Designing a minibinder for a Fructobacillus acetyltransferase

A surface that mixes acidic, basic and hydrophobic side chains poses a chemical problem: a binder has to cover the greasy parts while compensating the charged groups for any water they lose. The site on the ribosomal-protein-alanine N-acetyltransferase from Fructobacillus was such a surface, and the starting design was a helical minibinder of 66 residues. All structures here were modeled, and each verdict on binding was a prediction drawn from the computed interface, not a measurement.

Target sequence: MFLKFRKKKKKEKPVAQTLIDFPTERFEAADGDVLTLRLATVADIPGLVAIQEAVYNGYAPWVSRDFYHELTQEKDRLYLVASKRDQVVAFIALVRREQVPDLHIANIAVLPVWQGRQVGSYLINTAKAVAWEINLPKLSLEARRSNTGALALYDRLGFIVEDVIENYYIDNKEDAISMVDYLDA

Starting binder sequence: KLKGVETVEEAKEYFANNPEAEYVFRRAMMEGGMDDSLREYLSDLTPEESQQKIDLFIQAMKEEQQ

Folding the sequences together gives this model.
């Protein structure tokens, strides 16, 4: 395992000096169902693929080995899963970016039957708590300009628009709305 | 790095021989955007060439999933 990214010139000093140990916790969805939020493991990969397939209508861009790479070889990424019993119903991918002092939401997905029940809101609020715990001053994300529901949700959760990035999404050249929540303000 | 790839079949072969590049393209599709890793793969191309290669590799990935 040789994690010299970019170049092997970077000395072996690890950057990740504050790997958060996320204790398993329980929370209620809006309808009263109790869910568990915890760190993802490789055992969750089939559930992660299933969520992606459900969200992308069966045409998921990632296969199991991509999730395996994310969970085992990406040091600056943190995956949390929400589950009911043994079923993974949602996940959030968080990235500590090397050149920007933020915690970035790289992906968030909720099984369709669980949408609209405040599971996504709980995941985003958890991401804010993680950023605070590891002393990062802001939480960031991108959303499609056309995704007005997501943009409205993020606005209600305290995010503000930081930038519009033209032609950001490679599949259809849609603009991204870059949003940030400044956590120490 | 991608200049020599002109067809969907060549793109599929490129990914078979360069799984790290395939991962970078898949991550960009999953997360939606052009990140620094993808920009590096396209760094020797004009904007028009870059778009042509992106479309080519997206088609290659879709065909492999069917």
């Amino acid at each position: 395992m040789f994690l010299k990214f970019r170049k092997k010139k970077k000395k072996e000093k690890p950057v990740a000096q504050t790997l958060i140990d996320f204790p398993t916790e329980r929370f209620e969805a809006a309808d009263g169902d109790v869910l568990t939020l915890r760190l993802a493991t490789v055992a969750d990969i089939p559930g992660l693929v299933a969520i992606q397939e459900a969200v992308y209508n069966g045409y998921a861009p990632w296969v199991s080995r991509d999730f395996y790479h994310e969970l085992t070889q990406e040091k600056d990424r943190l995956y949390l899963v929400a589950s009911k019993r043994d079923q993974v119903v949602a996940f959030i991918a968080l990235v500590r970016r090397e050149q920007v002092p933020d915690l970035h939401i790289a992906n968030i997905a909720v099984l369709p039957v669980w949408q609209g029940r405040q599971v996504g809101s709980y995941l985003i609020n958890t991401a804010k708590a993680v950023a605070w715990e590891i002393n990062l001053p802001k939480l960031s994300l991108e959303a499609r300009r056309s995704n007005t529901g997501a943009l409205a949700l993020y606005d209600r959760l305290g995010f503000i628009v930081e930038d519009v990035i033209e032609n950001y999404y490679i599949d259809n050249k849609e603009d991204a709305i870059s949003m940030v929540d400044y956590l120490d303000a | 790095k991608l200049k020599g790839v002109e067809t969907v079949e060549e793109a599929k072969e490129y990914f078979a021989n360069n799984p790290e590049a395939e991962y970078v393209f898949r991550r960009a599709m999953m997360e939606g955007g052009m990140d620094d890793s993808l920009r590096e793969y396209l760094s020797d191309l004009t904007p028009e060439e870059s778009q042509q290669k992106i479309d080519l590799f997206i088609q290659a990935m879709k065909e492999e999933q069917q």

In the starting model, the binder's second helix lay against the target's Trp62 and a charged helical stretch bearing Arg65, Asp66 and Glu70. Its fourth helix reached a target loop containing Ile170 and Lys173. Each mutant was made from the best design so far and compared with it.

1. Tyr23Trp and Arg27Lys in the second helix, with Leu38Gln in the third, gave a poorer predicted binder. Tyr23 had hydrogen-bonded to target Glu70, Arg27 had formed salt bridges with target Glu70 and Glu74, and Leu38 had only grazed target Ile170. The mutant could not be placed reliably. A bulkier ring and a shorter cation may have disturbed the polar pairings, but the substitutions could not be judged separately.

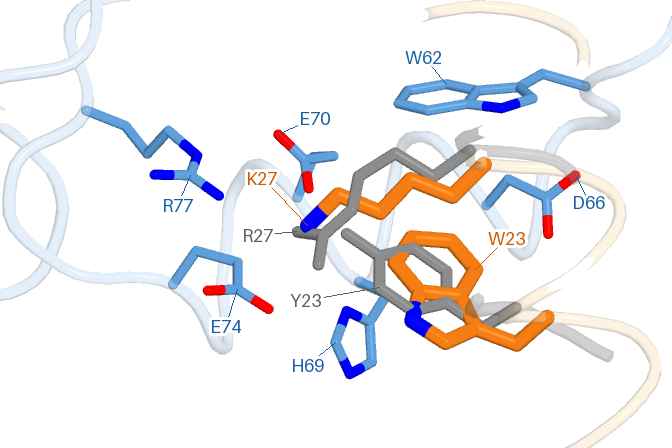
Tyr23Trp and Arg27Lys near target Trp62, Asp66, Glu70 and Glu74, with old side chains in gray, new ones in orange and target residues in blue. These views use one predicted model apiece and draw its polar contacts as dashes; a bond that most other predictions lack is treated as absent in the text.

2. Pro19Phe, Tyr23His and Ala28Tyr, all in the second helix, produced a better predicted binder and were carried forward. Where proline had made no lasting contact, Phe19 lay against target Arg65 and Asp66. His23 kept the tyrosine's partners, adding contact with target Trp62 and a hydrogen bond to target Asp66. Tyr28 rested on target Ile170, which alanine had hardly reached. Broader packing and a compact polar ring between the acids plausibly helped, though the credit belonged to the set.

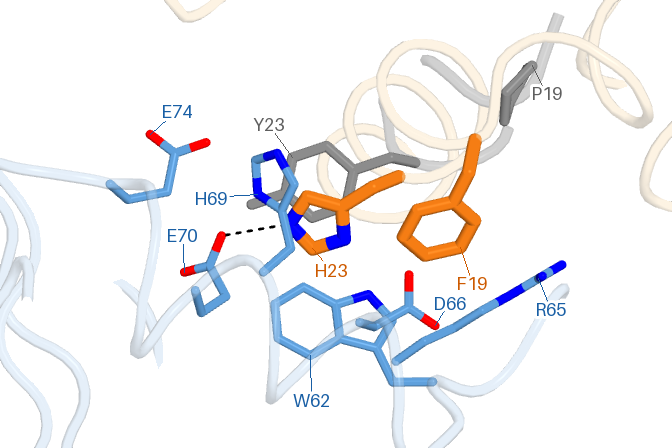
Tyr23His and Pro19Phe beside target Trp62, Arg65, Asp66, His69 and Glu70.

3. With Glu22Asp, Met29Phe and Glu31Gln in the second helix, the mutant was a far poorer predicted binder. Glu22 had been marginal, but Met29 had packed against target Tyr59 and Ile170, and Glu31 had paired with target Arg77. No dependable complex emerged. Glutamine cannot form a salt bridge, and a rigid ring may have fitted badly where flexible methionine had been.

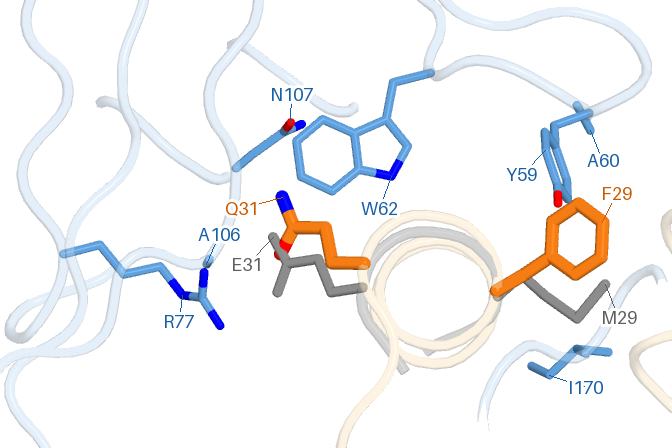
Glu31Gln and Met29Phe with target Tyr59, Arg77, Ala106 and Ile170.

4. Arg26Met, Asp36Phe and Met61Phe, in the second, third and fourth helices respectively, made a much poorer predicted binder. Arg26 had formed a salt bridge with target Asp66 and a hydrogen bond to the backbone of target Pro61. Asp36 had hydrogen-bonded to target Gln99, and Met61 had touched target Ala60. The new arrangement was uncertain, but nonpolar replacements could not supply those polar bonds, a likely cost.

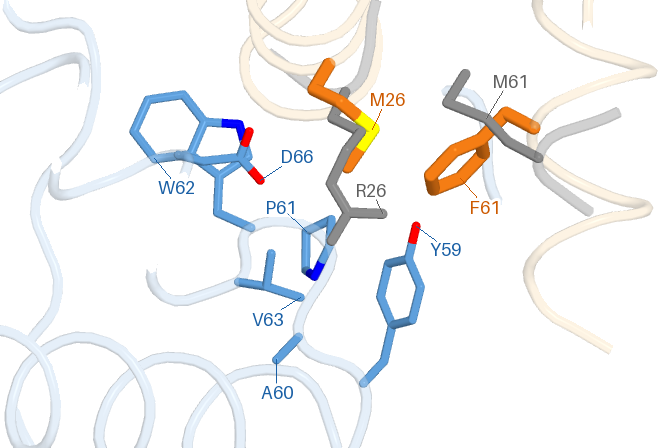
Arg26Met and Met61Phe near target Ala60, Pro61, Trp62 and Asp66.

5. Gln51Asp, in the fourth helix, left the design about equally good as a predicted binder and was not kept. Neither side chain held a steady contact with the target in these models, which may explain the tolerance. Binder Arg26 lost its packing against target Trp62 without evident penalty.

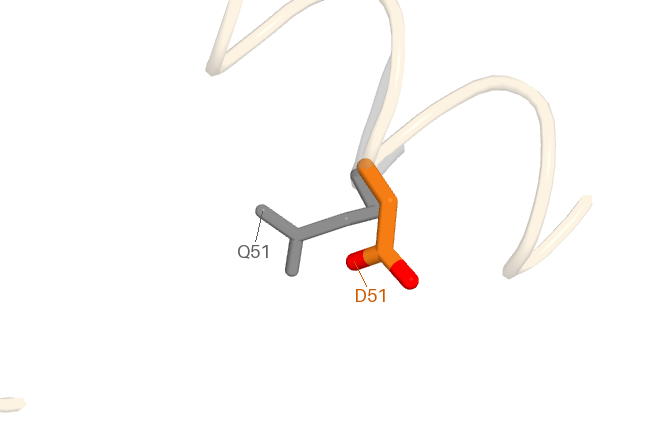
Gln51Asp, with no target residue close enough to be drawn.

6. Combining His23Asn, Gly32Arg and Gln65Met yielded a far poorer predicted binder. His23 had linked target Asp66 and Glu70, Gly32 had skimmed target Tyr168 from the loop after the second helix, and Gln65, in the fourth helix, had hydrogen-bonded to the backbone of target Ala60. Without a trustworthy model, the reasons remained conjecture: asparagine may have been too short, or arginine too large for the loop.

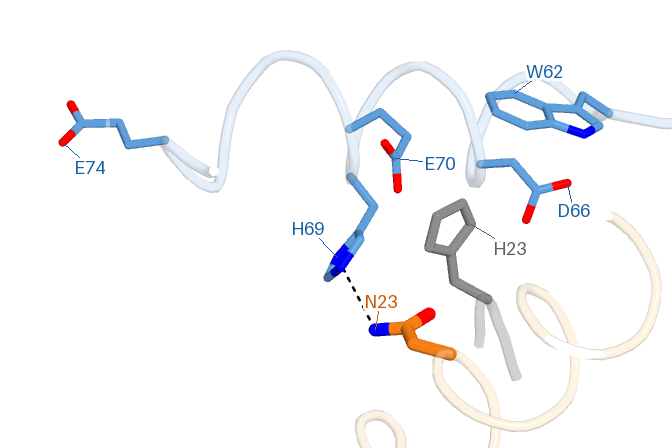
His23Asn among target Trp62, Asp66, His69, Glu70 and Glu74.

7. The fourth-helix substitution Ile54Phe resulted in a much poorer predicted binder. The ring reached target Ile170, which isoleucine had not steadily touched, and binder Tyr28 gained a hydrogen bond to that residue's backbone. However, binder Met29 lost target Ile170, binder Arg26 lost target Ala60, and binder Glu31 lost its backbone hydrogen bond to target Tyr168. In this sequence, the new packing apparently came at the expense of existing contacts.

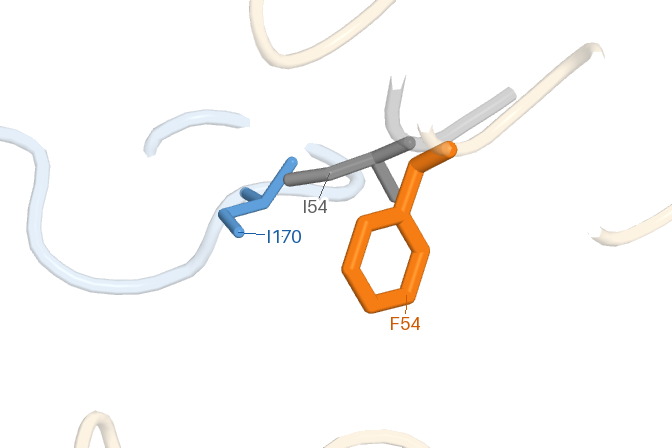
Ile54Phe beside target Ile170, with the old binder laid onto the new pose.

8. On its own, Glu22Asp made a poorer predicted binder. Glutamate had only brushed target Arg65, whereas aspartate formed a salt bridge with it but also sat near the like charge of target Asp66. That target acid lost its salt bridge with binder Arg26 and its packing with binder Phe19. The new ion pair seemed to be worth less than what it disturbed.

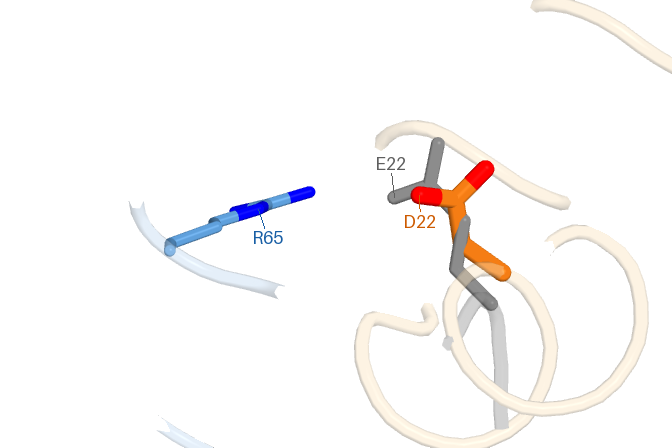
Glu22Asp next to target Arg65.

9. The mutant carrying Glu22Arg, His23Leu and Gln65Ala was a far poorer predicted binder, and its position on the target was unresolved. Leucine could not reproduce the histidine's hydrogen bonds to target Asp66 and Glu70, and alanine lacked the side chain that had reached target Tyr59 and Ala60. Arg22 might also have been repelled by target Arg65. Any of these could have contributed.

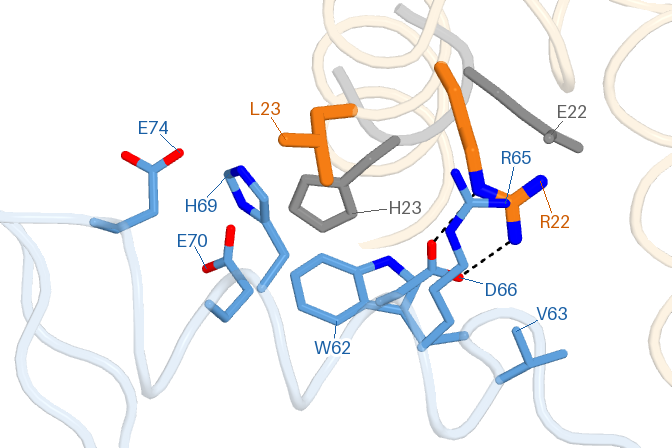
His23Leu and Glu22Arg with target Arg65, Asp66, His69 and Glu70.

10. Glu22Leu gave a better predicted binder, which became the best design so far. Glutamate had scarcely met target Arg65, and leucine made no persistent target contact, so the contacts did not explain the gain. Leucine suits helices, and removing a negative charge near an acidic patch might have helped, but both ideas were speculative.

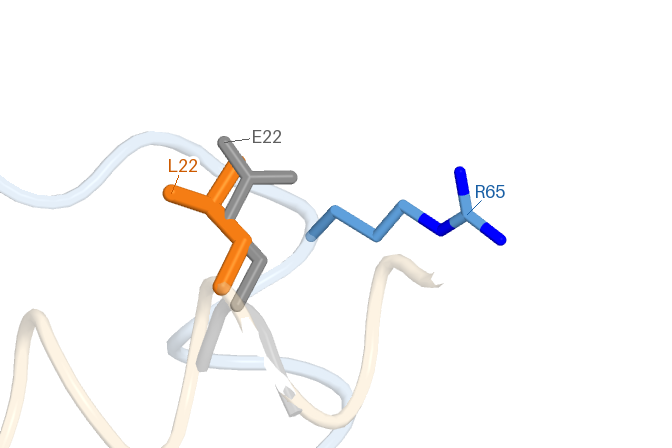
Glu22Leu next to target Arg65.

11. Together, Phe19Tyr, Arg26Lys and Gly32Asp made a much poorer predicted binder. The new contacts looked reasonable: Tyr19 hydrogen-bonded to target Asp66, Lys26 retained the salt bridge to it, and Asp32 paired with target Arg144. Elsewhere, though, binder His23 lost its hydrogen bond to target Asp66, binder Met29 left target Ile170, and the backbone of binder Glu31 released target Tyr168. These losses may have contributed to the decline.

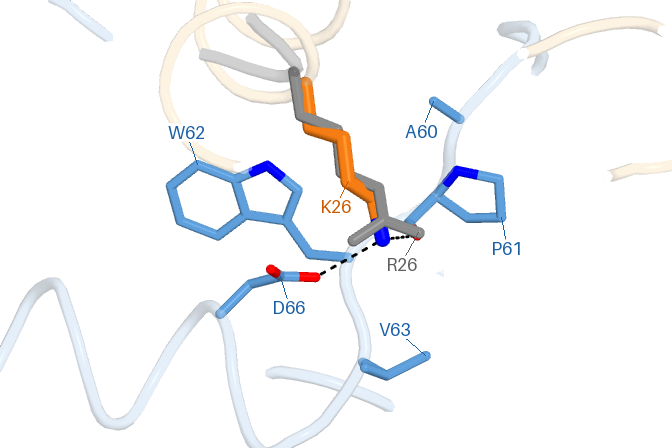
Arg26Lys near target Ala60, Pro61, Trp62 and Asp66.

12. Phe19Tyr alone was enough to give a far poorer predicted binder. Phenylalanine had lain on target Arg65 and Asp66, while tyrosine hydrogen-bonded to both and packed against target Arg65 and His69. Nothing was lost elsewhere, so the contacts offered little explanation. One possibility was that the hydroxyl cost more to strip of water than its bonds repaid.

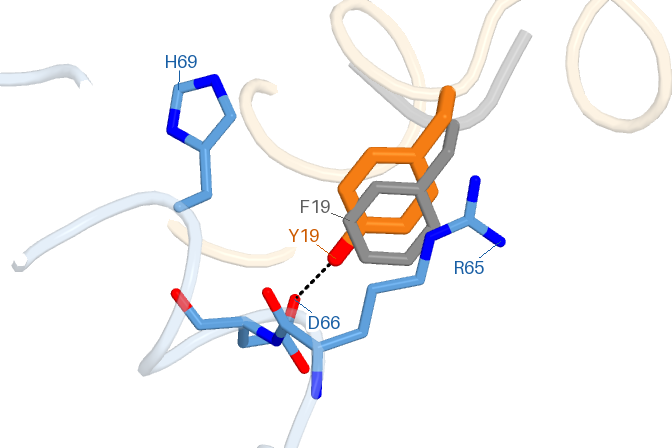
Phe19Tyr beside target Arg65, Asp66 and His69.

13. Arg27Val turned the design into a much poorer predicted binder, with no reliable bound structure. Arginine had stretched along target Trp62 and formed salt bridges with target Glu70 and Glu74, despite the nearby positive charge of target Arg77. Valine is short, uncharged and less at home in a helix, so the position probably depended on reach and positive charge.

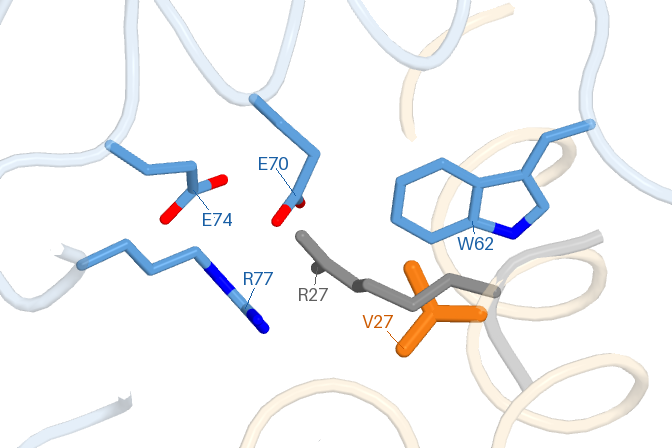
Arg27Val with target Trp62, Glu70, Glu74 and Arg77.

14. From Phe19Pro, Met30Phe and Glu31Gly came a far poorer predicted binder that could not be positioned with confidence. Proline removed the ring lying on target Arg65 and Asp66, and glycine removed the charge paired with target Arg77. Met30 had nestled among target Gln52, Tyr56 and Trp62, where phenylalanine may have been too rigid. The individual effects were not separable.

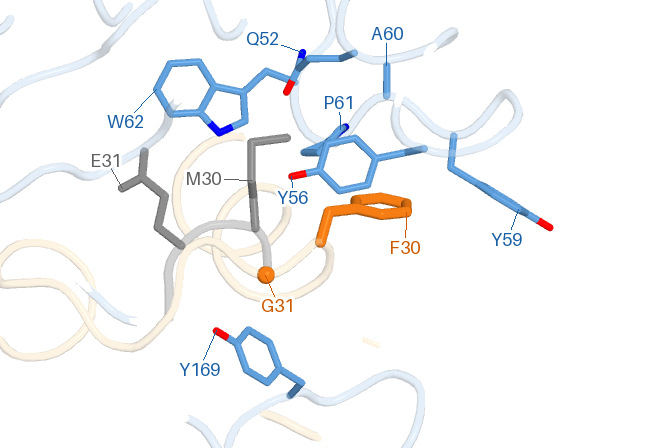
Met30Phe and Glu31Gly near target Gln52, Tyr56, Trp62 and Tyr169.

15. Ile54Phe, now made in the design containing Leu22, produced a better predicted binder and was kept. Phenylalanine again added packing on target Ile170, and binder Glu31 again lost its backbone bond to target Tyr168. This time binder Met29 and Arg26 kept their contacts, and binder Gln51 gained a hydrogen bond to target Lys173. The ring apparently helped when it supplemented the existing packing. Only binder position 22 distinguished this mutant from mutant 7, and the contacts did not reveal how it reversed the outcome.

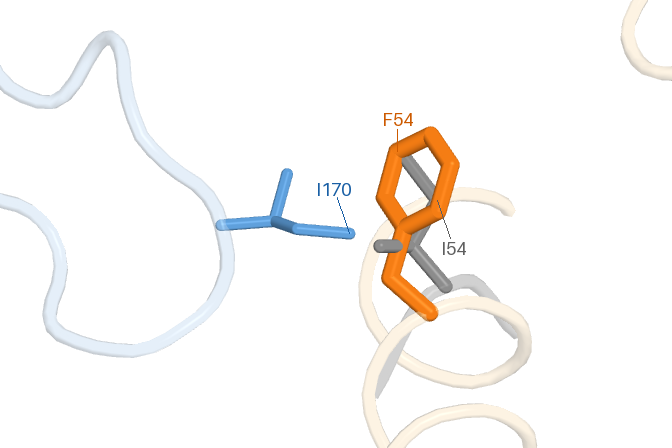
Ile54Phe and target Ile170, with the old binder superimposed on the new pose.

16. With Glu31His, the design became a much poorer predicted binder and had no well-defined placement. Glutamate had touched target Ala106 and formed a salt bridge with target Arg77, although it also lay near target Glu70. A bulkier, mostly neutral ring presumably gave up more in attraction than it relieved in repulsion.

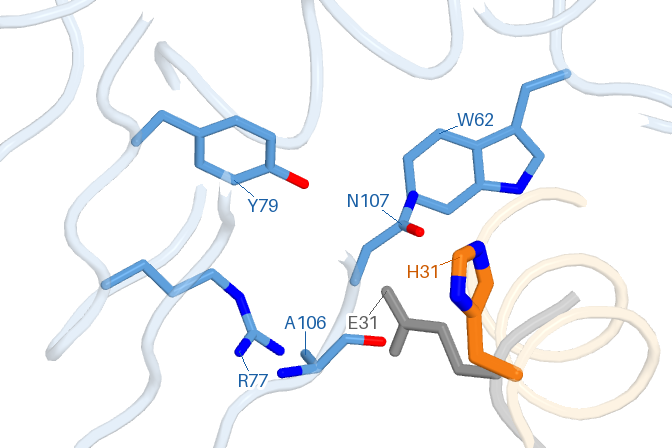
Glu31His among target Trp62, Arg77, Tyr79, Ala106 and Asn107.

17. Phe19Thr led to a far poorer predicted binder. Threonine made no stable contact where the ring had covered target Arg65 and Asp66, and the binder shifted. Its His23 lost contact with target Trp62 and Asp66, while its Arg26 approached the like charge of target Arg65. The phenyl ring may therefore have helped to hold its neighbors in register.

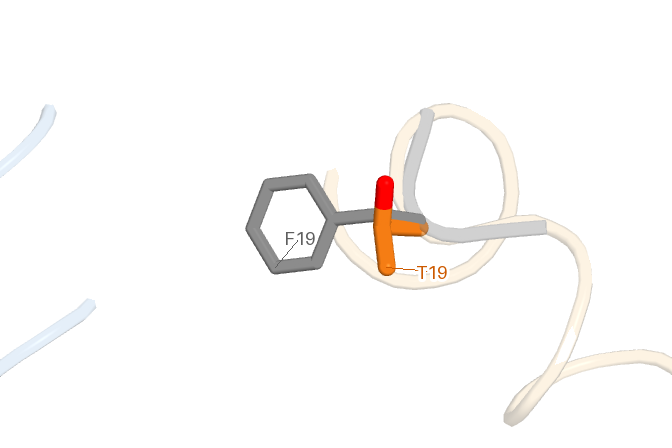
Phe19Thr, with the old binder laid onto the new pose and no target residue near enough to be drawn.

The best design overall was mutant 15, which carried Pro19Phe, Glu22Leu, Tyr23His, Ala28Tyr and Ile54Phe. It was a far better predicted binder than the starting design, and its interface was modeled with confidence.

Final binder sequence: KLKGVETVEEAKEYFANNFEALHVFRRYMMEGGMDDSLREYLSDLTPEESQQKFDLFIQAMKEEQQ

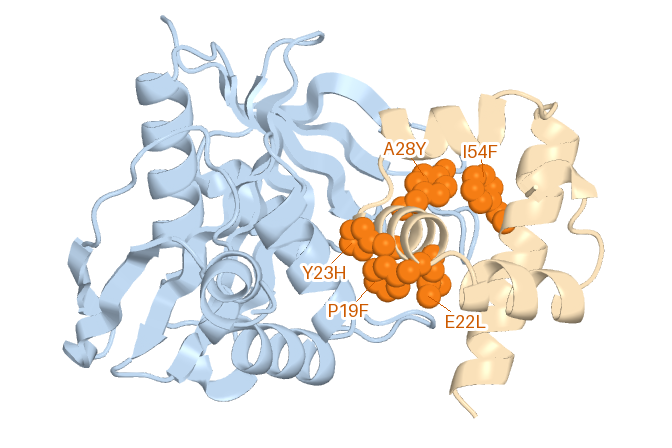
The whole final complex, with the target in pale blue, the binder in pale orange and the side chains that differ from the start as orange spheres.

The predictions favored an interface carried by the binder's second helix. Single substitutions gave the clearest support for a plain phenyl ring at position 19 against target Arg65 and Asp66, a long cation at 27 for target Glu70 and Glu74, and an acid at 31 for target Arg77. Histidine at 23 between the target's acids, arginine at 26 for target Asp66, flexible methionines at 29 and 30, and glycine at 32 were also favored, although that evidence came from combined substitutions. Leucine was preferred to an acid at binder position 22. Around target Ile170, the models favored hydrophobic cover from binder Tyr28, Met29 and Ile58, joined by Phe54 in the design containing Leu22.

The predictions disfavored tyrosine or threonine at binder position 19, aspartate at 22, and loss of the charges at 27 or 31. An added hydrogen bond or salt bridge was no assurance of better predicted binding, particularly when it disturbed the binder's existing contacts with target Asp66.